Antibody Fv variants against a bacterial polyketide cyclase

The target is a bacterial polyketide cyclase. The site combines a helical surface rich in charged side chains with a neighbouring strand, nearby loops and the C-terminal tail. The binder is an antibody Fv. All structures and binding effects described here are predicted by computation, and none has been measured.

Target sequence: MVQRVDVKVRSDAPPERVYRLAADVSTWPEWSPVLRYEVEREGDANGVGEVRVFHNKGRKVPTREEVVELTPNRRVGYVLLSGLAIRDYRAFIDLAPDGGGTTIRWHSSFEPKVPGTGWFYRRVLRSVIARYAEGLAARAASGN

Starting design: VH: QITLKESGPTLVKPTQTLTLTCTFSGFNSIYPHMGLSWIRQPPGKALEWLASIESADDKDYNPSLKSRLTVTKDTSKNQVVLTMTNMDPVDTATYYCARKYNRGFGYWGQGTLVTVSS VL: DIQMTQSPSSLSTSVGDRVTITCRASQDISEYLAWYQQKPGKAPKLLIYDASILKSGVASRFSGSGSGTDFTFTISSLQPEDVATYFCQQADSKPLTFGQGTKLEIK

A model of the two together, with the target as the first chain:
């Protein structure tokens, strides 16, 4: 059964600033649980198709993700290639103007590889995505 | 892969303002919001970090030089520009632009030697 | 500012030898140390970041260790192409600061 995670966080920063941080993998260690990254494949001229390998705090198995959509100041879309016992993971970081700031909607869908484990992965991933979204919101608001 | 190239004058007189441009490009991508740093190396001496401008336009300057430095980014041209005022012969160095890779500088331009002499 | 002190300043050894270079920070920088190789007339090349993480594509004979204030860079078996200047950089706090370098030569 398809599982869904949908997290909303507000930042005082405008959408273009939030987008610049979310779209640039080199910033992710500054605001997220990512300790380090590798770029396995570079994206096209706009960054679509970039494959990144993330080494996260508290995890031994890295996750591999591919950027599949970039809409300036509005959306970063990616899929999971490996690193978790789930399939068909797709995520979007959607940015909407919100009174001079930004509503960040970080949402995803997936299916568990093992039947009956979907509720567990949904609960874990909701917690992780919330931390990512809160970090992005705070980092975007704290800049010069 | 990402490439970086410094351009600007190679000879500057004392008191003049130096302007250097870093132009960046990638084989598979060009990120108009790329963050870059300026680092110099006097002949035979250690590297010295000068300034950084991040993807979100946050700027940081070496405090010992901050009154003389300005860094700006022109995303439409894929350029980062360093301006350094009141040049002195001790500022003679090879000037590099670089991009971070995790907590190191993983991408470097070839450098440009700037000589400050009357 | 965090002072980075390298030792030795120069080193001359034989092909196949183990090379050890040390770097000391004037204050605790956790593991946020990078090592670079620089050949004459060329830009620096990042070898190691976070004290011990080898950048992708860098030869496995290079390694790093340490945390806090004391760090070590090692070449397990020196090769002719390793003739260069090697230097550390702390990435803990601004201003980012570099060691003065160790010039490595082959006898």
């Amino acid at each position: 059964m398809v599982q869904r995670v949908d997290v909303k966080v507000r930042s005082d920063a405008p959408p273009e600033r939030v987008y610049r941080l979310a779209a640039d993998v080199s910033t992710w260690p500054e605001w997220s649980p990512v300790l380090r990254y590798e770029v396995e494949r570079e994206g096209d001229a706009n960054g679509v198709g970039e494959v990144r390998v993330f080494h996260n705090k508290g995890r031994k198995v890295p996750t591999r993700e591919e950027v599949v959509e970039l809409t300036p100041n509005r959306r970063v879309g990616y899929v999971l290639l490996s690193g978790l016992a789930i399939r068909d993971y797709r995520a979007f970081i959607d940015l909407a103007p919100d009174g001079g700031g930004t509503t960040i909607r970080w949402h995803s869908s997936f299916e568990p590889k093992v039947p009956g484990t979907g509720w567990f992965y949904r609960r874990v991933l909701r917690s992780v995505i919330a931390r990512y979204a809160e970090g992005l919101a705070a980092r975007a608001a704290s800049g010069n | 892969q990402i490439t970086l190239k410094e351009s600007g004058p190679t000879l500057v007189k004392p008191t003049q303002t130096l302007t250097l441009t870093c132009t960046f490009s990638g084989f598979n991508s060009i990120y108009p919001h790329m963050g870059l740093s300026w680092i110099r190396q006097p002949p035979g001496k250690a590297l010295e970090w000068l300034a950084s401008i991040e993807s979100a336009d946050d700027k940081d300057y070496n405090p010992s030089l901050k009154s003389r430095l300005t860094v700006t980014k022109d995303t439409s041209k894929n350029q980062v520009v360093l301006t350094m005022t009141n040049m002195d012969p001790v500022d003679t160095a090879t000037y590099y632009c670089a991009r971070k890779y995790n907590r190191g500088f993983g991408y470097w331009g070839q450098g440009t030697l700037v000589t400050v002499s009357s | 500012d965090i002072q980075m002190t390298q030792s030795p300043s120069s080193l001359s050894t034989s092909v196949g030898d183990r090379v050890t270079i040390t770097c000391r920070a004037s204050q605790d920088i956790s593991e946020y140390l990078a090592w670079y190789q620089q050949k004459p007339g060329k830009a620096p090349k990042l070898l190691i970041y976070d004290a011990s993480i080898l950048k992708s594509g860098v030869a496995s004979r290079f390694s790093g260790s340490g945390s806090g204030t004391d760090f070590t860079f090692t070449i397990s078996s020196l090769q002719p192409e390793d003739v260069a200047t090697y230097f550390c950089q702390q990435a803990d706090s601004k201003p980012l600061t570099f060691g003065q370098g160790t010039k490595l030569e082959i006898k």

Numbering runs sequentially along each chain and follows no antibody scheme. In the starting design, CDR-H2 faces the target's arginines: heavy-chain Asp57 pairs with Arg20, Asp58 with Arg17 and Arg139, and Glu54 with Arg139. In CDR-H3, heavy-chain Arg99 and Lys100 pair with target Asp24 and Glu30, respectively, and heavy-chain Asn102 lies along the target strand at Arg36 and Tyr37. Light-chain Tyr49 and Ile53 rest against target Arg36. Each variant is made from, and compared with, the best design so far, called the reference.

1. Heavy-chain R99Y with light-chain Y49R gives a large predicted loss. In the reference, heavy-chain Arg99 forms a salt bridge with target Asp24 and a hydrogen bond to Ser26, while light-chain Tyr49 lies against target Arg36. The variant cannot be placed reliably, so its contacts are unknown. Tyrosine cannot supply the salt bridge, and an arginine beside target Arg36 would bring like charges together, so either substitution could be responsible.

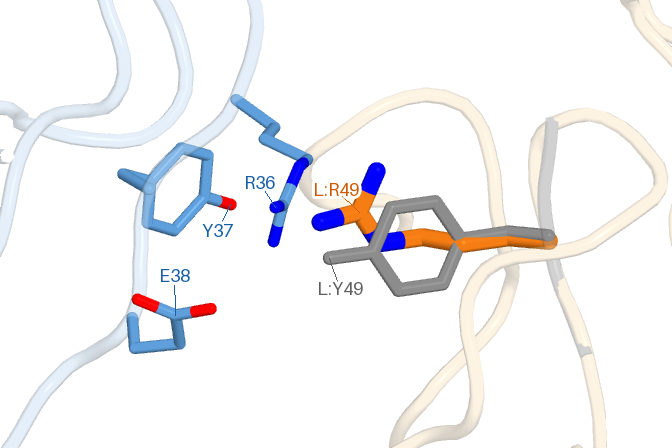
Light-chain Y49R near target Arg36, Tyr37 and Glu38, with the variant laid onto the earlier pose, the old side chain in gray, the new one in orange and target residues in blue. Throughout, dashed lines are the polar contacts of just the one model drawn; a bond that most other predictions lack is treated as absent in the text.

2. A large predicted loss follows from heavy-chain S29L and A56L. Heavy-chain Ser29 sits against target Ala45, whereas leucine finds no lasting contact. Heavy-chain Ala56 fits against target Arg17 and Leu21 and hydrogen-bonds to Arg17 through its backbone; leucine here meets target Arg20 instead, and the Fv adopts a different pose. The larger side chains may not fit the original arrangement.

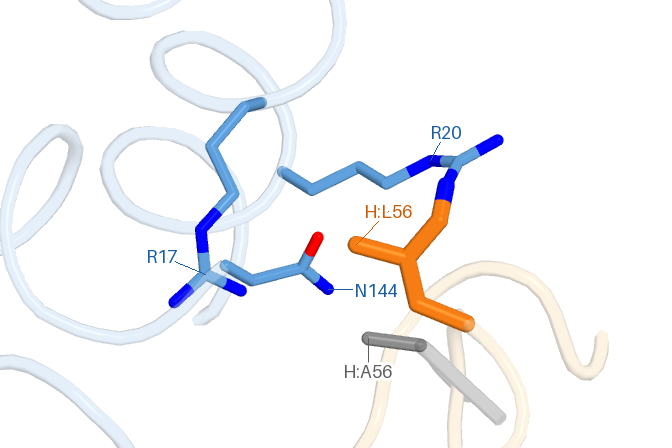
Heavy-chain A56L with target Arg17, Arg20 and Asn144, the old binder laid onto the new pose.

3. Heavy-chain D60R and light-chain I53Q produce a predicted gain, and this variant becomes the reference. Light-chain Gln53 keeps isoleucine's contact with target Arg36 and adds a hydrogen bond, which a hydrocarbon side chain cannot offer. Heavy-chain position 60 only grazes target Asn144, before and after. Elsewhere, heavy-chain Tyr101 and Tyr107 gain hydrogen bonds to the target's Val39 backbone and Glu42, respectively, while heavy-chain Arg99 loses its salt bridge with target Asp24. The gain cannot be assigned to either substitution alone.

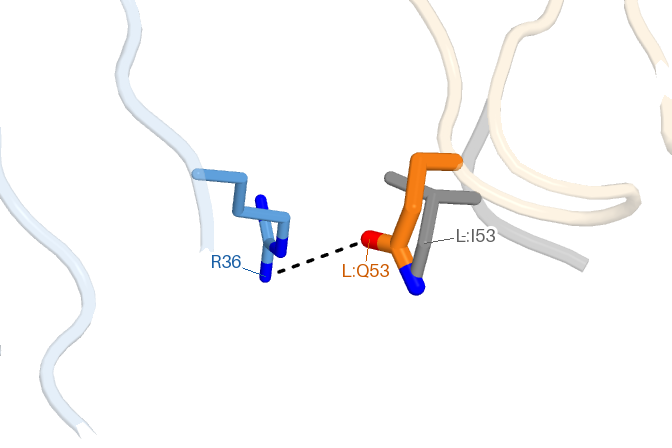
Light-chain I53Q beside target Arg36.

4. Combining heavy-chain N28S, I30L and R60Y yields a predicted gain, and all three pass into the reference. Like asparagine, heavy-chain Ser28 pairs backbone to backbone with target Ala45 and hydrogen-bonds to Asn46, but it adds a bond to the Ala45 backbone. Heavy-chain Tyr60 lies against target Asn144 and hydrogen-bonds to it, where arginine hardly made contact. Heavy-chain Leu30 touches target Pro72 more lightly than isoleucine did, while its neighbour Tyr31 settles against target Asn46. The added polar contacts with loop and tail plausibly explain the gain, though their shares are unknown.

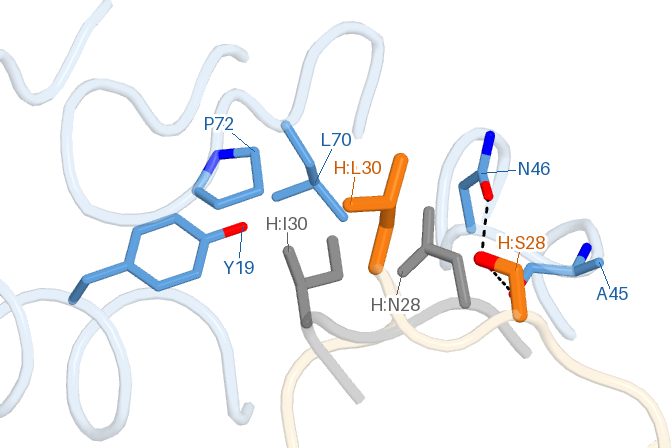
Heavy-chain N28S and I30L among target Tyr19, Ala45, Asn46, Leu70 and Pro72.

5. With heavy-chain N102V and Y107D, the predicted loss is large. Heavy-chain Asn102 normally rests on target Arg36 and Tyr37 and hydrogen-bonds with Tyr37, while heavy-chain Tyr107 skims target Val39 and Glu42. No dependable pose emerges for the variant. Valine lacks an amide to bond with the strand's backbone, and aspartate could be repelled by target Glu42.

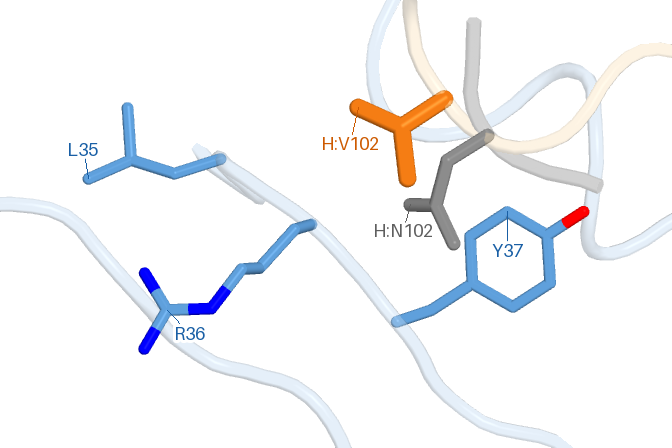
Heavy-chain N102V alongside target Leu35, Arg36 and Tyr37.

6. Heavy-chain S28N and A56L lead to a predicted loss. Heavy-chain Asn28 gives up serine's extra hydrogen bond and close fit with target Ala45. Heavy-chain Leu56 touches target Arg17, Arg20 and Leu21 but lacks alanine's backbone hydrogen bond to Arg17. The pose shifts, and heavy-chain Glu54 separates from target Arg139. As in variant 2, leucine accompanies a moved Fv and a missing backbone bond, which suggests that position 56 suits a small residue, although neither variant tests it alone.

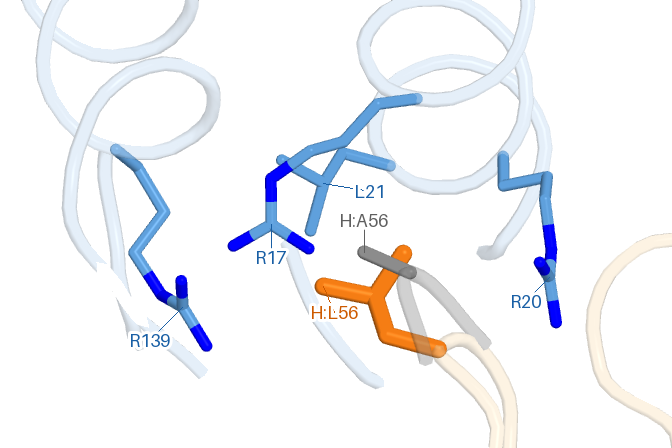
Heavy-chain A56L among target Arg17, Arg20, Leu21 and Arg139.

7. Pairing heavy-chain S55D with N102F results in a large predicted loss. Heavy-chain Ser55 lies against target Arg20 and hydrogen-bonds to Asp24, so an aspartate would probably face another carboxylate. Phenylalanine at position 102 trades the amide beside target Tyr37 for a bulky ring with no comparable hydrogen bonding. Both explanations rest on the reference's contacts, because the variant's placement is uncertain.

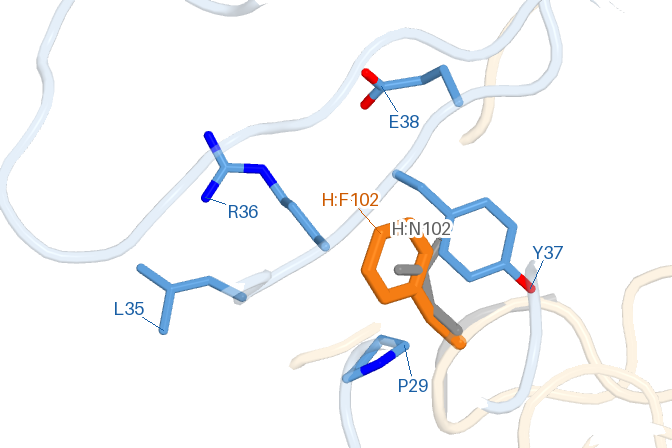
Heavy-chain N102F near target Pro29 and Leu35 to Glu38, with the variant laid onto the earlier pose.

8. Heavy-chain L30P and light-chain S30D leave predicted binding about the same, and the reference is kept. Heavy-chain Leu30 only brushes target Asn46 and Pro72, and proline has no persistent contact. Light-chain position 30 does not engage the target with either residue. Heavy-chain Tyr31 and Pro32 lose some packing while heavy-chain His33 gains contact with target Asp24, apparently with little net effect.

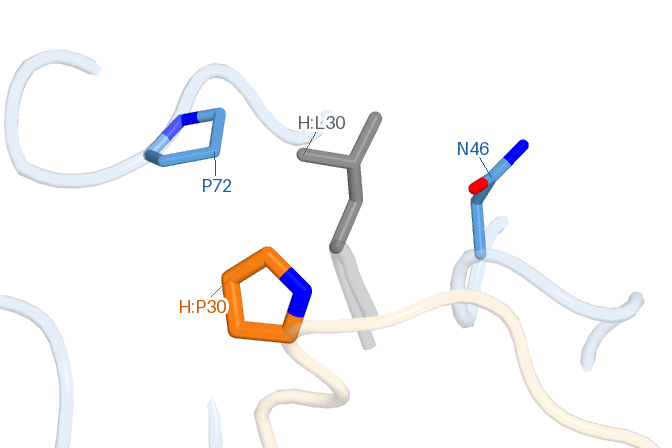
Heavy-chain L30P with target Asn46 and Pro72.

9. The heavy-chain substitutions E54M, K100R and Y101R bring a large predicted loss. Met54 removes an unfavorable approach to target Glu30, but also the salt bridge with target Arg139. Arg100 keeps lysine's charge yet fails to keep its pairing with target Glu30. In a shifted pose, Arg101 forms salt bridges with target Glu42 and Glu50, where tyrosine had only glancing contact with the strand. The new charge pairs evidently do not make up for the other changes.

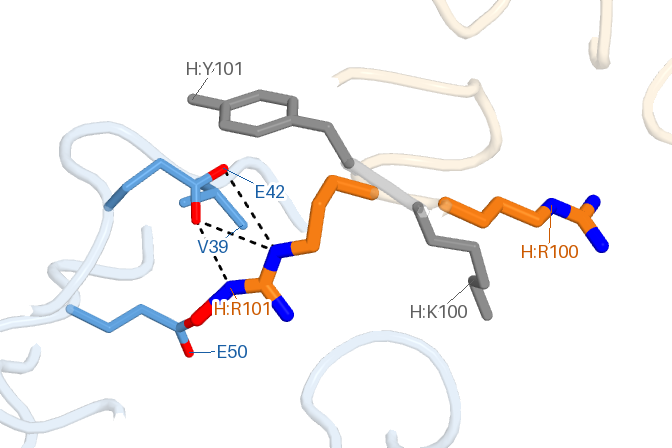
Heavy-chain Y101R and K100R with target Val39, Glu42 and Glu50, the old binder laid onto the new pose.

10. For heavy-chain L30I, D58Y and Y101N, the outcome is a large predicted loss. Positions 30 and 101 stay at the fringe of the interface. Heavy-chain Tyr58 spreads across target Arg17, Leu21, Arg139, Ala140 and Gly143 and hydrogen-bonds to nearby backbone, but forfeits aspartate's salt bridges with Arg17 and Arg139. The Fv shifts, and heavy-chain Ser28 loses hydrogen bonds to target Ala45 and Asn46. Broader packing seems a poor exchange for charge pairing here.

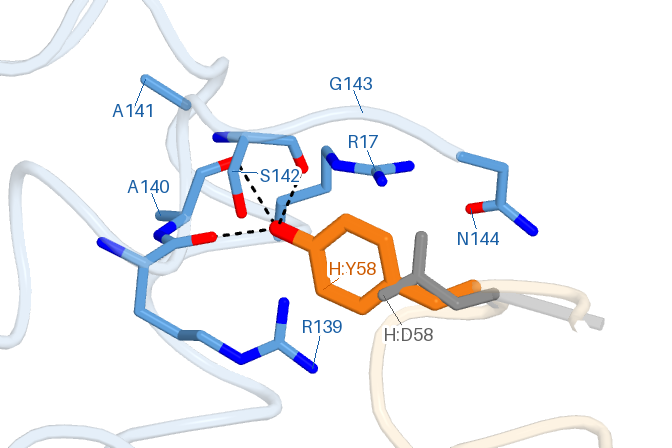
Heavy-chain D58Y beside target Arg17 and the stretch from Arg139 to Asn144.

11. Heavy-chain G35K, D57S and D58S together incur a large predicted loss. Serines cannot reproduce the aspartates' salt bridges with target Arg17, Arg20 and Arg139. Lysine replaces a glycine that scarcely reaches target Asp24, and its length may crowd the antibody's own loops. The variant has no well-defined pose, so lost charge pairing is a likely cause but not an established one.

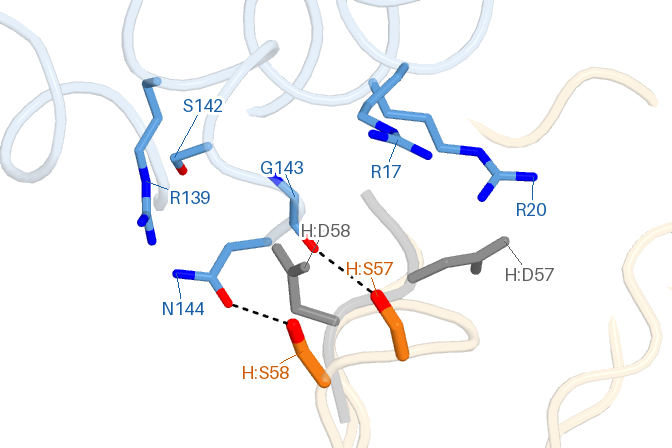
Heavy-chain D58S and D57S near target Arg17, Arg20, Arg139 and Ser142 to Asn144.

12. A variant carrying heavy-chain G26T, S28K and D58N shows a large predicted loss. Thr26 drops a marginal contact with target Ala45, and Lys28 replaces serine's hydrogen bonds with faint contact at target Asp44 and Ala45. Asn58, similar to aspartate in shape but neutral, hydrogen-bonds to target Arg17 in place of the salt bridges. Heavy-chain Arg99 regains its pairing with target Asp24, which appears insufficient when CDR-H1 and CDR-H2 are both disturbed.

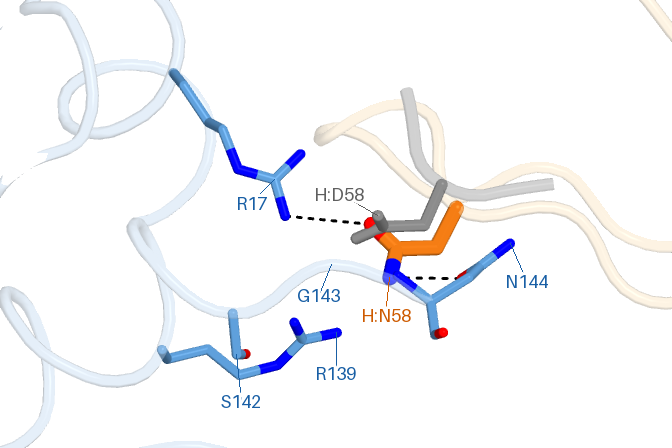
Heavy-chain D58N with target Arg17, Arg139 and Ser142 to Asn144.

13. Heavy-chain S28Y and D57W, together with light-chain S56R, cause a large predicted loss. Heavy-chain Tyr28 makes only slight contact with target Ala45 and none of serine's hydrogen bonds. Heavy-chain Trp57 lies against target Arg20 but cannot balance its charge. Light-chain Arg56 just reaches target Glu38 to Glu40, which serine did not, without forming a salt bridge. The pose shifts and heavy-chain Tyr31 leaves target Asn46 and Gly47, consistent with large rings fitting poorly where short polar groups sat.

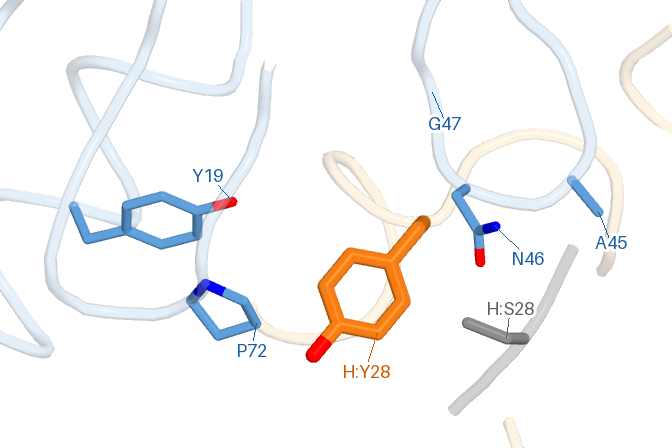
Heavy-chain S28Y near target Tyr19, Ala45 to Gly47 and Pro72, the old binder laid onto the new pose.

14. After heavy-chain L30P and light-chain Q53V, predicted binding is essentially unchanged, so the reference stands. Heavy-chain Pro30, like leucine, only grazes target Pro72. Light-chain Val53 stays against target Arg36 without glutamine's hydrogen bond, and heavy-chain Tyr101 gains packing with target Tyr37. Since L30P is also tolerated in variant 8, that hydrogen bond appears dispensable, which cautions against crediting it for the gain in variant 3.

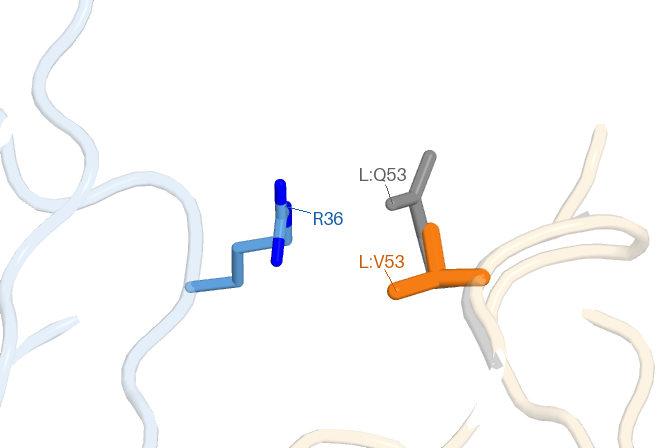
Light-chain Q53V beside target Arg36.

15. Heavy-chain P32Y and L36A make no appreciable difference to predicted binding, and neither is carried forward. Heavy-chain Pro32 rests on target Ala23 and Leu70, whereas tyrosine meets target Gly47. Position 36 has no stable target contact in either form. Heavy-chain Tyr31 trades target Gly47 for contacts with Tyr19 and Pro72, and heavy-chain Ser28 loses its bond to target Asn46. CDR-H1 seems to find an alternative fit of similar quality.

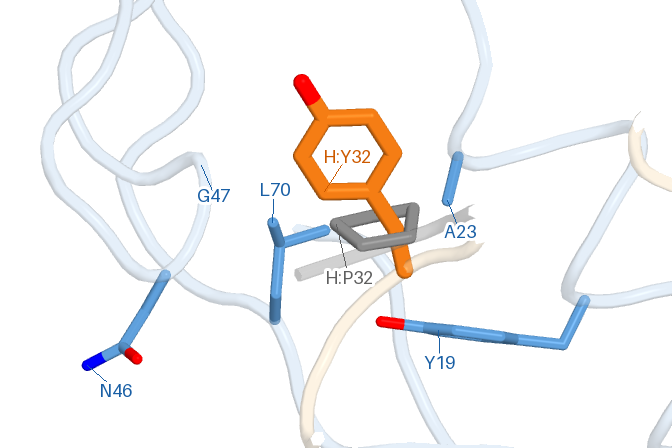
Heavy-chain P32Y among target Tyr19, Ala23, Asn46, Gly47 and Leu70.

The best design overall is variant 4, which differs from the start by heavy-chain N28S, I30L and D60Y and light-chain I53Q. It shows a large predicted gain over the start, and its interface is modelled with confidence.

Final design: VH: QITLKESGPTLVKPTQTLTLTCTFSGFSSLYPHMGLSWIRQPPGKALEWLASIESADDKYYNPSLKSRLTVTKDTSKNQVVLTMTNMDPVDTATYYCARKYNRGFGYWGQGTLVTVSS VL: DIQMTQSPSSLSTSVGDRVTITCRASQDISEYLAWYQQKPGKAPKLLIYDASQLKSGVASRFSGSGSGTDFTFTISSLQPEDVATYFCQQADSKPLTFGQGTKLEIK

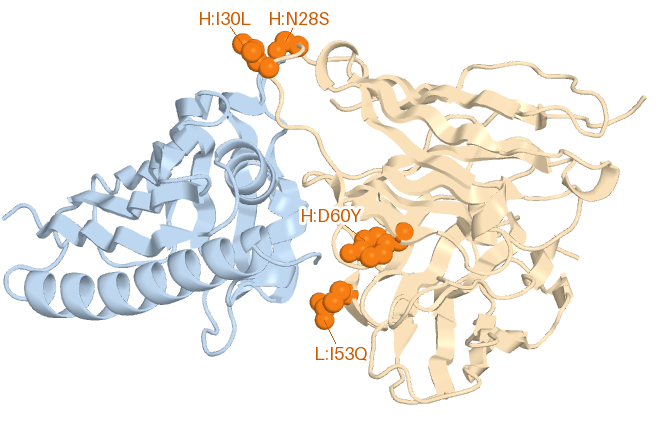
The whole final complex, with the target in pale blue, the binder in pale orange and the side chains that differ from the start as orange spheres.

Because every variant combines substitutions, preferences at single positions are inferred. The predictions favor a compact, acidic CDR-H2 facing target Arg17, Arg20 and Arg139: aspartates at heavy-chain 57 and 58, glutamate at 54, a small residue at 56, and a small neutral hydrogen-bond donor at 55 for target Asp24. In CDR-H3 they favor heavy-chain Lys100 opposite target Glu30 and the amide of heavy-chain Asn102 along target Tyr37.

At the edges, the predictions favor serine at heavy-chain 28 for target Ala45 and Asn46, tyrosine at heavy-chain 60 for target Asn144, and tyrosine at light-chain 49 against target Arg36. Heavy-chain 30 and 32 and light-chain 53 appear more permissive. The changes to avoid are neutralizing the CDR-H2 aspartates at 57 and 58, adding bulk at heavy-chain 28 or 56, making heavy-chain 102 hydrophobic, and placing like charges beside target Asp24 or Arg36. In these variants, new contacts that come with a displaced pose do not repay the salt bridges and backbone hydrogen bonds given up.